User: The target is a DUF7352 domain-containing protein, possibly just one domain of it.

Target sequence: MSKILKHYIMPSADVQHIEVPIGSQLISVIEQRDCIVVYALVDDPDREKEKVPVMCVGTGWDIKVPDDHYILRLIGTVKVGELVWHVLELQDINELPF

Starting nanobody, numbered sequentially: QVQLVETGGGLVQTGGSLRLSCKASGRTSNIVLSGWFRQAPGKERDFVAKILKSGSKTTYADSVKGRFTISRDNASNMVYLLMNNLKPEDTAVYYCAAIAVRPGRGGIFDPTEYWGQGTQVTVSS

Structure prediction before any mutation:
Amino acid sequence: MSKILKHYIMPSADVQHIEVPIGSQLISVIEQRDCIVVYALVDDPDREKEKVPVMCVGTGWDIKVPDDHYILRLIGTVKVGELVWHVLELQDINELPF
Amino acid sequence: QVQLVETGGGLVQTGGSLRLSCKASGRTSNIVLSGWFRQAPGKERDFVAKILKSGSKTTYADSVKGRFTISRDNASNMVYLLMNNLKPEDTAVYYCAAIAVRPGRGGIFDPTEYWGQGTQVTVSS
Repeated sequence: MSKILKHYIMPSADVQHIEVPIGSQLISVIEQRDCIVVYALVDDPDREKEKVPVMCVGTGWDIKVPDDHYILRLIGTVKVGELVWHVLELQDINELPF
Repeated sequence: QVQLVETGGGLVQTGGSLRLSCKASGRTSNIVLSGWFRQAPGKERDFVAKILKSGSKTTYADSVKGRFTISRDNASNMVYLLMNNLKPEDTAVYYCAAIAVRPGRGGIFDPTEYWGQGTQVTVSS
């Protein structure tokens, strides 16, 4: 049975990881009480977890994606106070079927 | 679109060495991963080696570790496979492969695989 679960993240120039059951999708981001919250659609909450790489970066930042990752998609953009944050999902190149 | 062309195959004696080259052309800036595969007669295509675009990480099949070296020269869009201490079981058609992702405004879409035509390597007893 699918659920939507929330995860907190912080702005950072570095890659962060969101732990979700395998097969989950990161679907949206909002501001909640000055925090940045990422929501995941989880098909099976009891399934083994994986680490999904993300970046949360500000408008105008130099974005330094690790050479073994690429930007997979924009999850969302959120305003916290006067600052605007962009949450990007990355793909680990080593996990591609190659 | 990316085109890959292999060169450097041929006939070599057991214990010999050979260097394969793969020239990439087209939208090569989209390549994130390059590699070599091989297919012996009557067998499935097998992984040999892969290398990140940056060159910072290489991965090898167990059967070739210590004997084969993958490298790249991004200035010339070349990927190489140096094969040392060749054995008859290394006989195969060797294929250069690459994964490219299309840069988008705000996102990268699904990766696309590109393959060369193959080059024959024959290792005699």

Model: Every structure and outcome here reflects a model's prediction of the interface rather than a laboratory measurement.

User: The first trial gives the nanobody S56A, G106Y and I108M. What happens?

Model: The variant is a poorer predicted binder, so the starting design remains the template. In CDR2, S56 hydrogen-bonds to target D67, which alanine's side chain cannot do. In CDR3, G106 has no stable contact and I108 only grazes target L72. The variant has no reliable pose, so blaming the missing hydroxyl is only a guess.

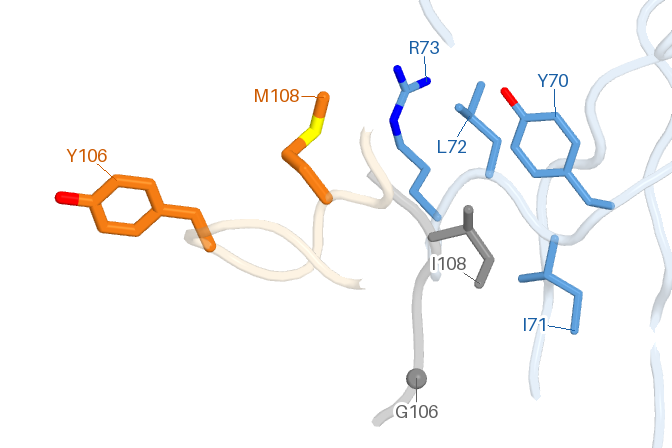
I108M and G106Y overlaid on the template's pose near target Y70 to R73, with old side chains gray, new ones orange and target residues blue. Throughout, dashed lines are the polar contacts of just the one model drawn; some don't hold up in repeat predictions, and the text doesn't count them.

User: What about L33I, G35D and L52R?

Model: They are predicted to weaken binding greatly and are dropped. In CDR1, L33 rests against target I93 and F98, while G35 brushes F98. CDR2's L52 lies against target D67, D68 and I93. New charges beside hydrophobic residues may be costly, though no dependable pose emerges to show it.

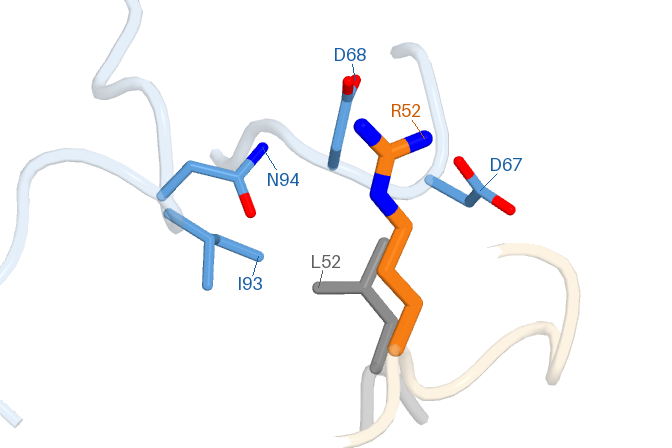
L52R overlaid on the template's pose near target D67, D68, I93 and N94.

User: And L33F, S54F and I108T?

Model: This set is expected to hurt badly, so the template stays. Phenylalanine adds bulk where L33 meets target I93 and F98, and removes the hydroxyl that CDR2's S54 offers target D67. Threonine makes position 108 smaller and more polar. With the pose uncertain, their effects cannot be separated here.

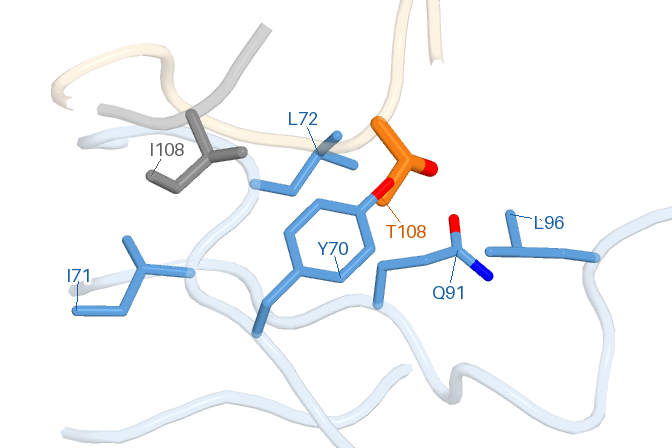
I108T overlaid on the template's pose near target Y70, I71 and L72.

User: How do S54K, V101W and F109V fare?

Model: They are predicted to diminish binding and are set aside. Lysine might seem to suit target D67, but it replaces a serine already hydrogen-bonded there. In CDR3, V101 sits against target Y70, which F109 only skims. The model cannot place this variant convincingly, so the cause stays open.

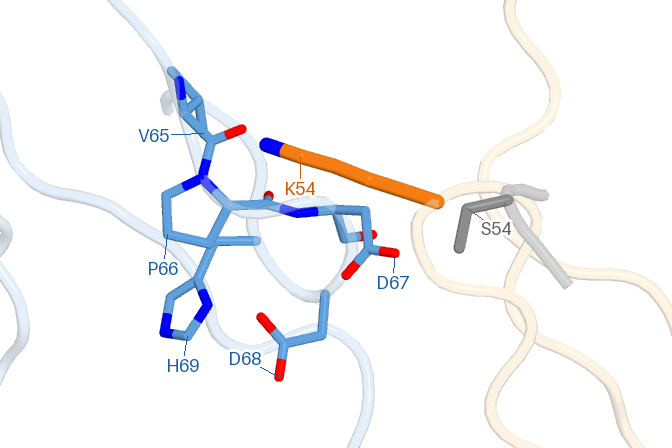
S54K overlaid on the template's pose near target P66, D67 and D68.

User: What do L33I, A97Q and P111F do?

Model: The result is a far poorer predicted binder, and it is discarded. Like L33, CDR3's A97 touches target F98, while P111 rests on target L96. Larger side chains at 97 and 111 could crowd the target's tail, an inference with no trustworthy pose behind it.

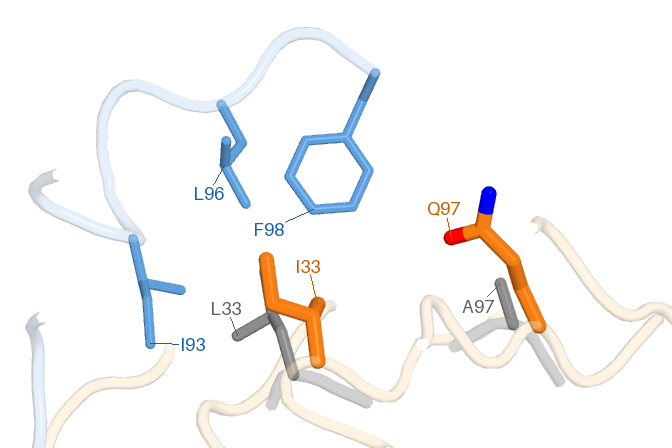
L33I and A97Q with target I93, L96 and F98.

User: Suppose the mutations are A97Y, A98P and G106A?

Model: They are predicted to weaken binding sharply, leaving the template unchanged. Tyrosine needs much more room than A97 beside target F98. The nanobody's A98 hardly reaches that ring, but proline could distort the base of CDR3. G106 has no regular partner to lose. No clear pose is available to test these ideas.

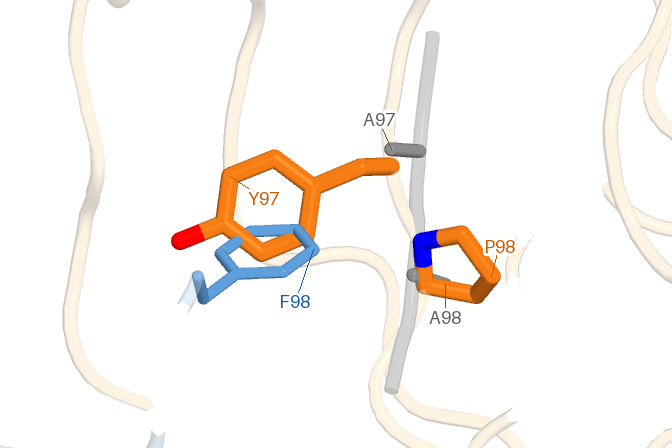
A97Y and A98P overlaid on the template's pose near target F98.

User: What about I108T alone?

Model: It is predicted to strengthen binding and joins the template. Where isoleucine grazes target L72, threonine settles against target R73. A smaller, polar side chain may be a better neighbor for arginine, although the modelled contact is packing rather than a hydrogen bond. This also suggests that L33F, S54F or both caused the third trial's loss.

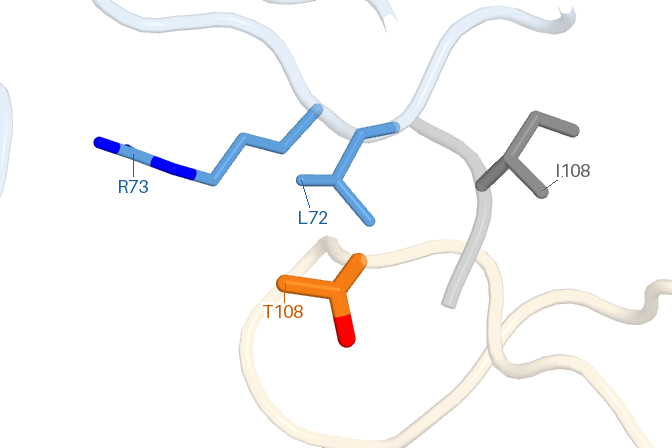
I108T with target L72 and R73, the old binder overlaid on the new pose.

User: How does that template take L33M, A97M and E113L?

Model: The combination is expected to hurt and is not kept. CDR3's L113 packs against target F98, whereas E113 only brushes target P97. However, M33 loses target F98 and scarcely reaches I93, M97 has no lasting contact, and the nanobody's L52 also loses I93. The new contact apparently cannot repay the lost packing.

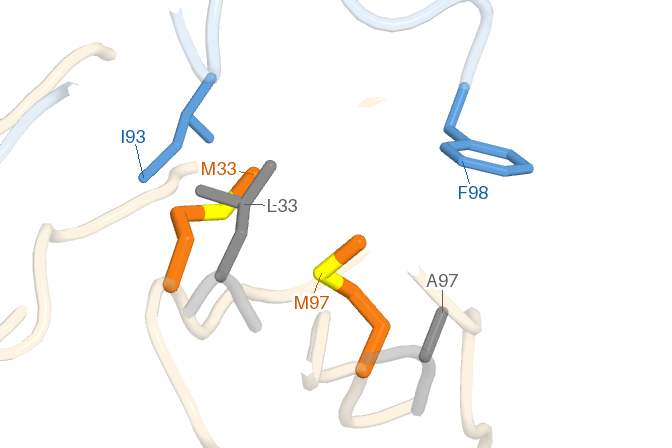
L33M and A97M with target I93 and F98.

User: And S54K, A98Q and G107Y?

Model: This variant is a poorer predicted binder, so the template holds. In CDR3, G107 only skims target L72 and R73, whereas Y107 forms a backbone-to-backbone hydrogen bond with target L74, and F109 gains packing on target I71. Q98, like alanine, just grazes target F98. K54 still touches target D67, but the hydrogen bonds from both 54 and 56 vanish, which may outweigh the gains.

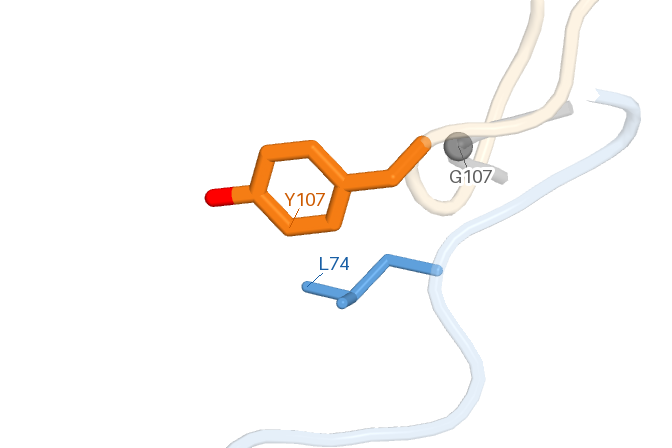
G107Y with target L74.

User: What comes of G107F, D110I and E113Y?

Model: Together they are predicted to boost binding, and all enter the template. F107 makes the same backbone bond to target L74 as tyrosine, and F109 again gains target I71, this time with no reported loss at D67. Y113 goes beyond glutamate's glancing touch, packing against target P97 and F98 and hydrogen-bonding to P97's backbone. A ring bearing a hydroxyl plausibly suits both jobs. Position 110 has no stable contact before or after, and no mutation can take sole credit.

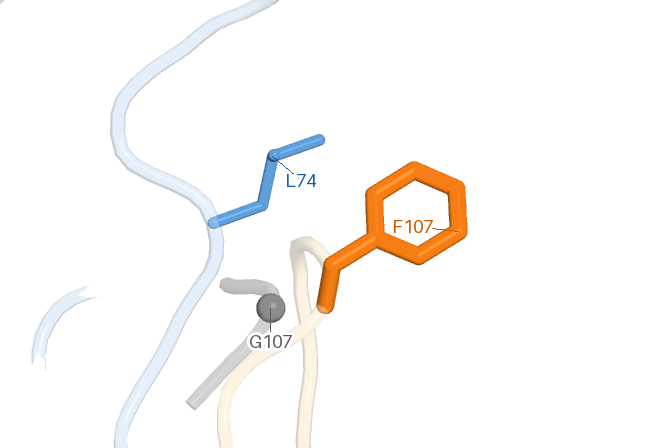
G107F with target L74.

User: What about I99S, F107Y and Y113T?

Model: They are expected to hurt severely and are dropped. CDR3's I99 lies against target L96 and F98, and Y113 covers P97 and F98, so serine and threonine probably strip away hydrophobic contact. F107Y seems less suspect, since tyrosine reaches target L74 in the ninth trial, but the pose here is unresolved.

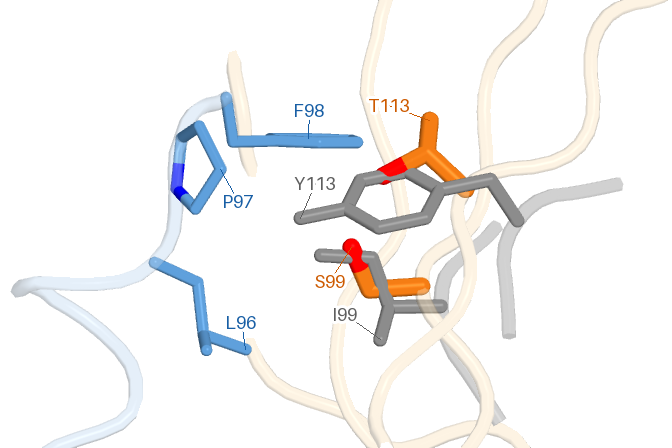
Y113T and I99S with target L96, P97 and F98.

User: And L33F, F109L and P111F?

Model: These are predicted to diminish binding greatly, so the template stands. F109 lies along target Y70, I71 and L72, with a backbone bond to L72, and leucine may cover that strand less well. Phenylalanines at 33 and 111 could crowd target I93, L96 and F98. No credible pose distinguishes these possibilities.

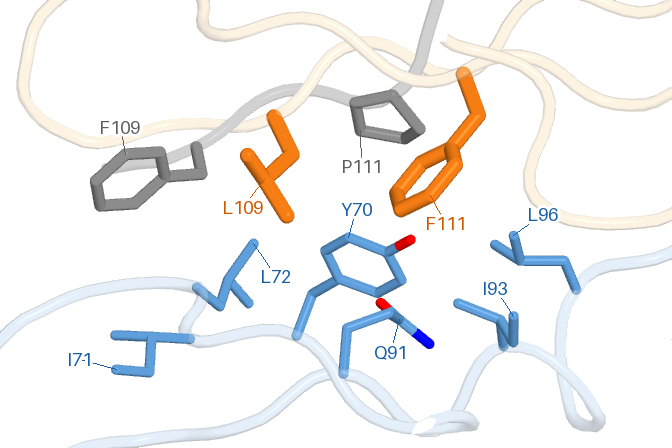
F109L and P111F with target Y70, I71, L72 and L96.

User: How about V32L, K53G and T112E?

Model: The variant is a better predicted binder and becomes the template. In CDR1, V32 touches target I93, while the longer leucine spans both I93 and Y70. Positions 53 in CDR2 and 112 in CDR3 make no consistent contact either way. L32 offers the visible explanation, though indirect effects from the others remain possible.

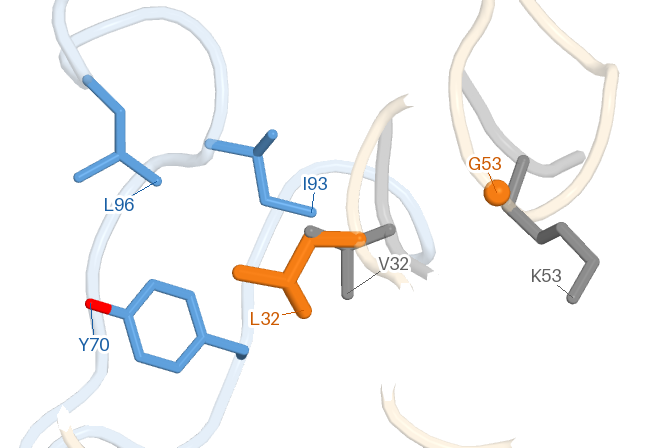
V32L and K53G with target Y70, I93 and L96.

User: What happens with G106K, T108S and F109I?

Model: They are predicted to weaken binding substantially and are not adopted. K106 loses glycine's faint touch on target L74, and S108 only grazes L72 and R73 instead of packing on R73. I109 keeps the backbone bond to target L72 but trades packing on I71 and L72 for Y70. The unchanged F107 also loses its bond and packing with target L74, suggesting that this stretch of CDR3 works as a unit.

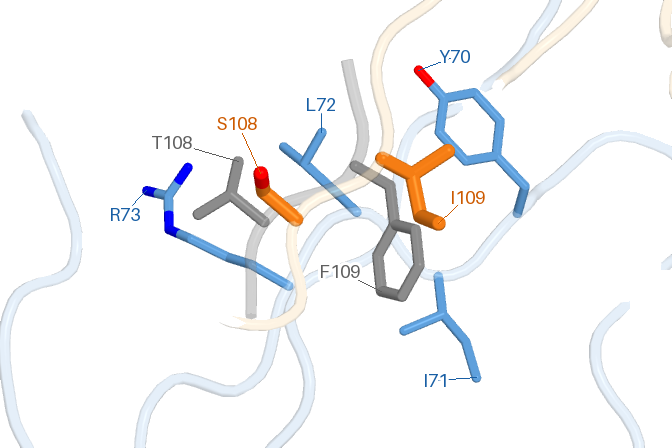
F109I and T108S with target Y70 to R73.

User: And S54G, A98P and P111V?

Model: This is a much poorer predicted binder, so the template is retained. Glycine removes the hydroxyl bonded to target D67, and valine replaces the proline resting on target L96. Adding one proline and removing another could also reshape CDR3, but the pose is too uncertain to tell.

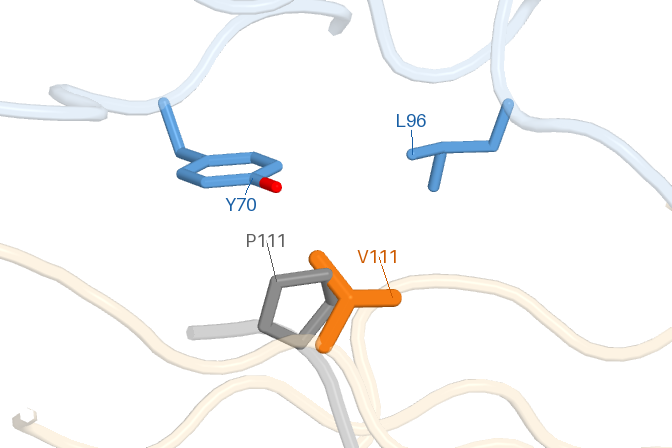
P111V with target Y70 and L96.

User: What does V101Y do?

Model: Predicted binding is essentially unchanged, and the template keeps valine. Either side chain packs against target Y70. The nanobody's F109 gains a backbone hydrogen bond to Y70 while Y113 loses its packing on target F98, so the effects may cancel.

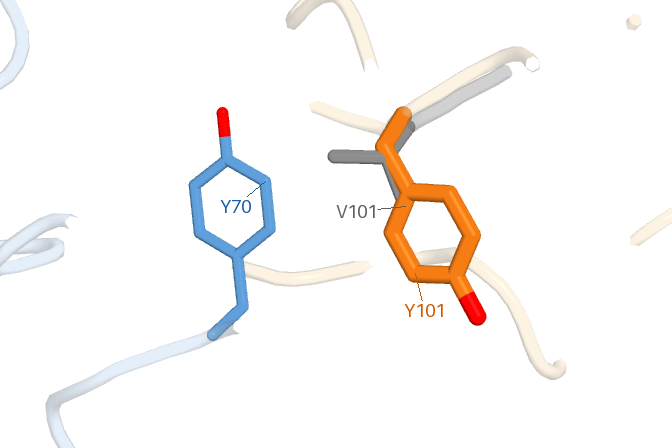
V101Y with target Y70.

User: Which design comes out best?

Model: The template from the thirteenth trial, carrying V32L, K53G, G107F, I108T, D110I, T112E and E113Y. It is a far better predicted binder than the start, with a confidently modelled interface.

Its sequence: QVQLVETGGGLVQTGGSLRLSCKASGRTSNILLSGWFRQAPGKERDFVAKILGSGSKTTYADSVKGRFTISRDNASNMVYLLMNNLKPEDTAVYYCAAIAVRPGRGFTFIPEYYWGQGTQVTVSS

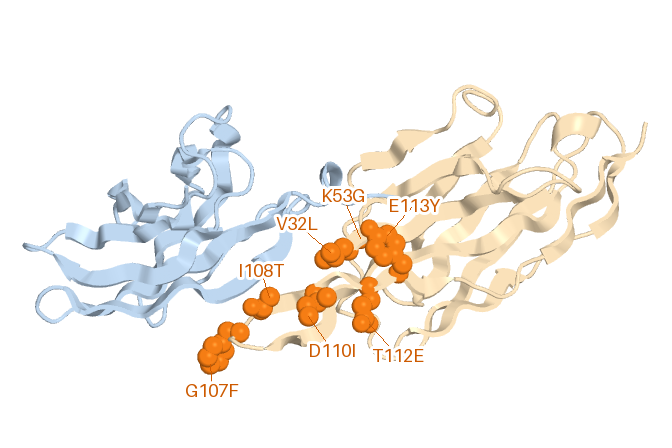
The whole final complex, with the target pale blue, the binder pale orange and side chains that differ from the start as orange spheres.

User: What does this target want from a binder?

Model: The predictions favor hydrophobic cover for the target's helical I93 and its L96 to F98 tail. That comes from the nanobody's L32, L33, L52, I99, P111 and a small A97, with framework F37 and CDR2's K50 also against F98. Tyrosine at 113 adds packing and a hydrogen bond to target P97's backbone.

Along the target's Y70 to L74 strand, they favor backbone pairing from aromatic residues at 107 and 109, threonine at 108 against R73, and valine or tyrosine at 101 against Y70. Target D67 appears best served by the small hydroxyl side chains of S54 and S56.

The predictions discourage replacing those serines or L33, enlarging A97, putting proline at 98, shrinking I99, F109 or Y113, and exchanging P111. These cautions come from combined mutations, so each is less certain than the predicted benefit of T108, which is isolated in its own trial.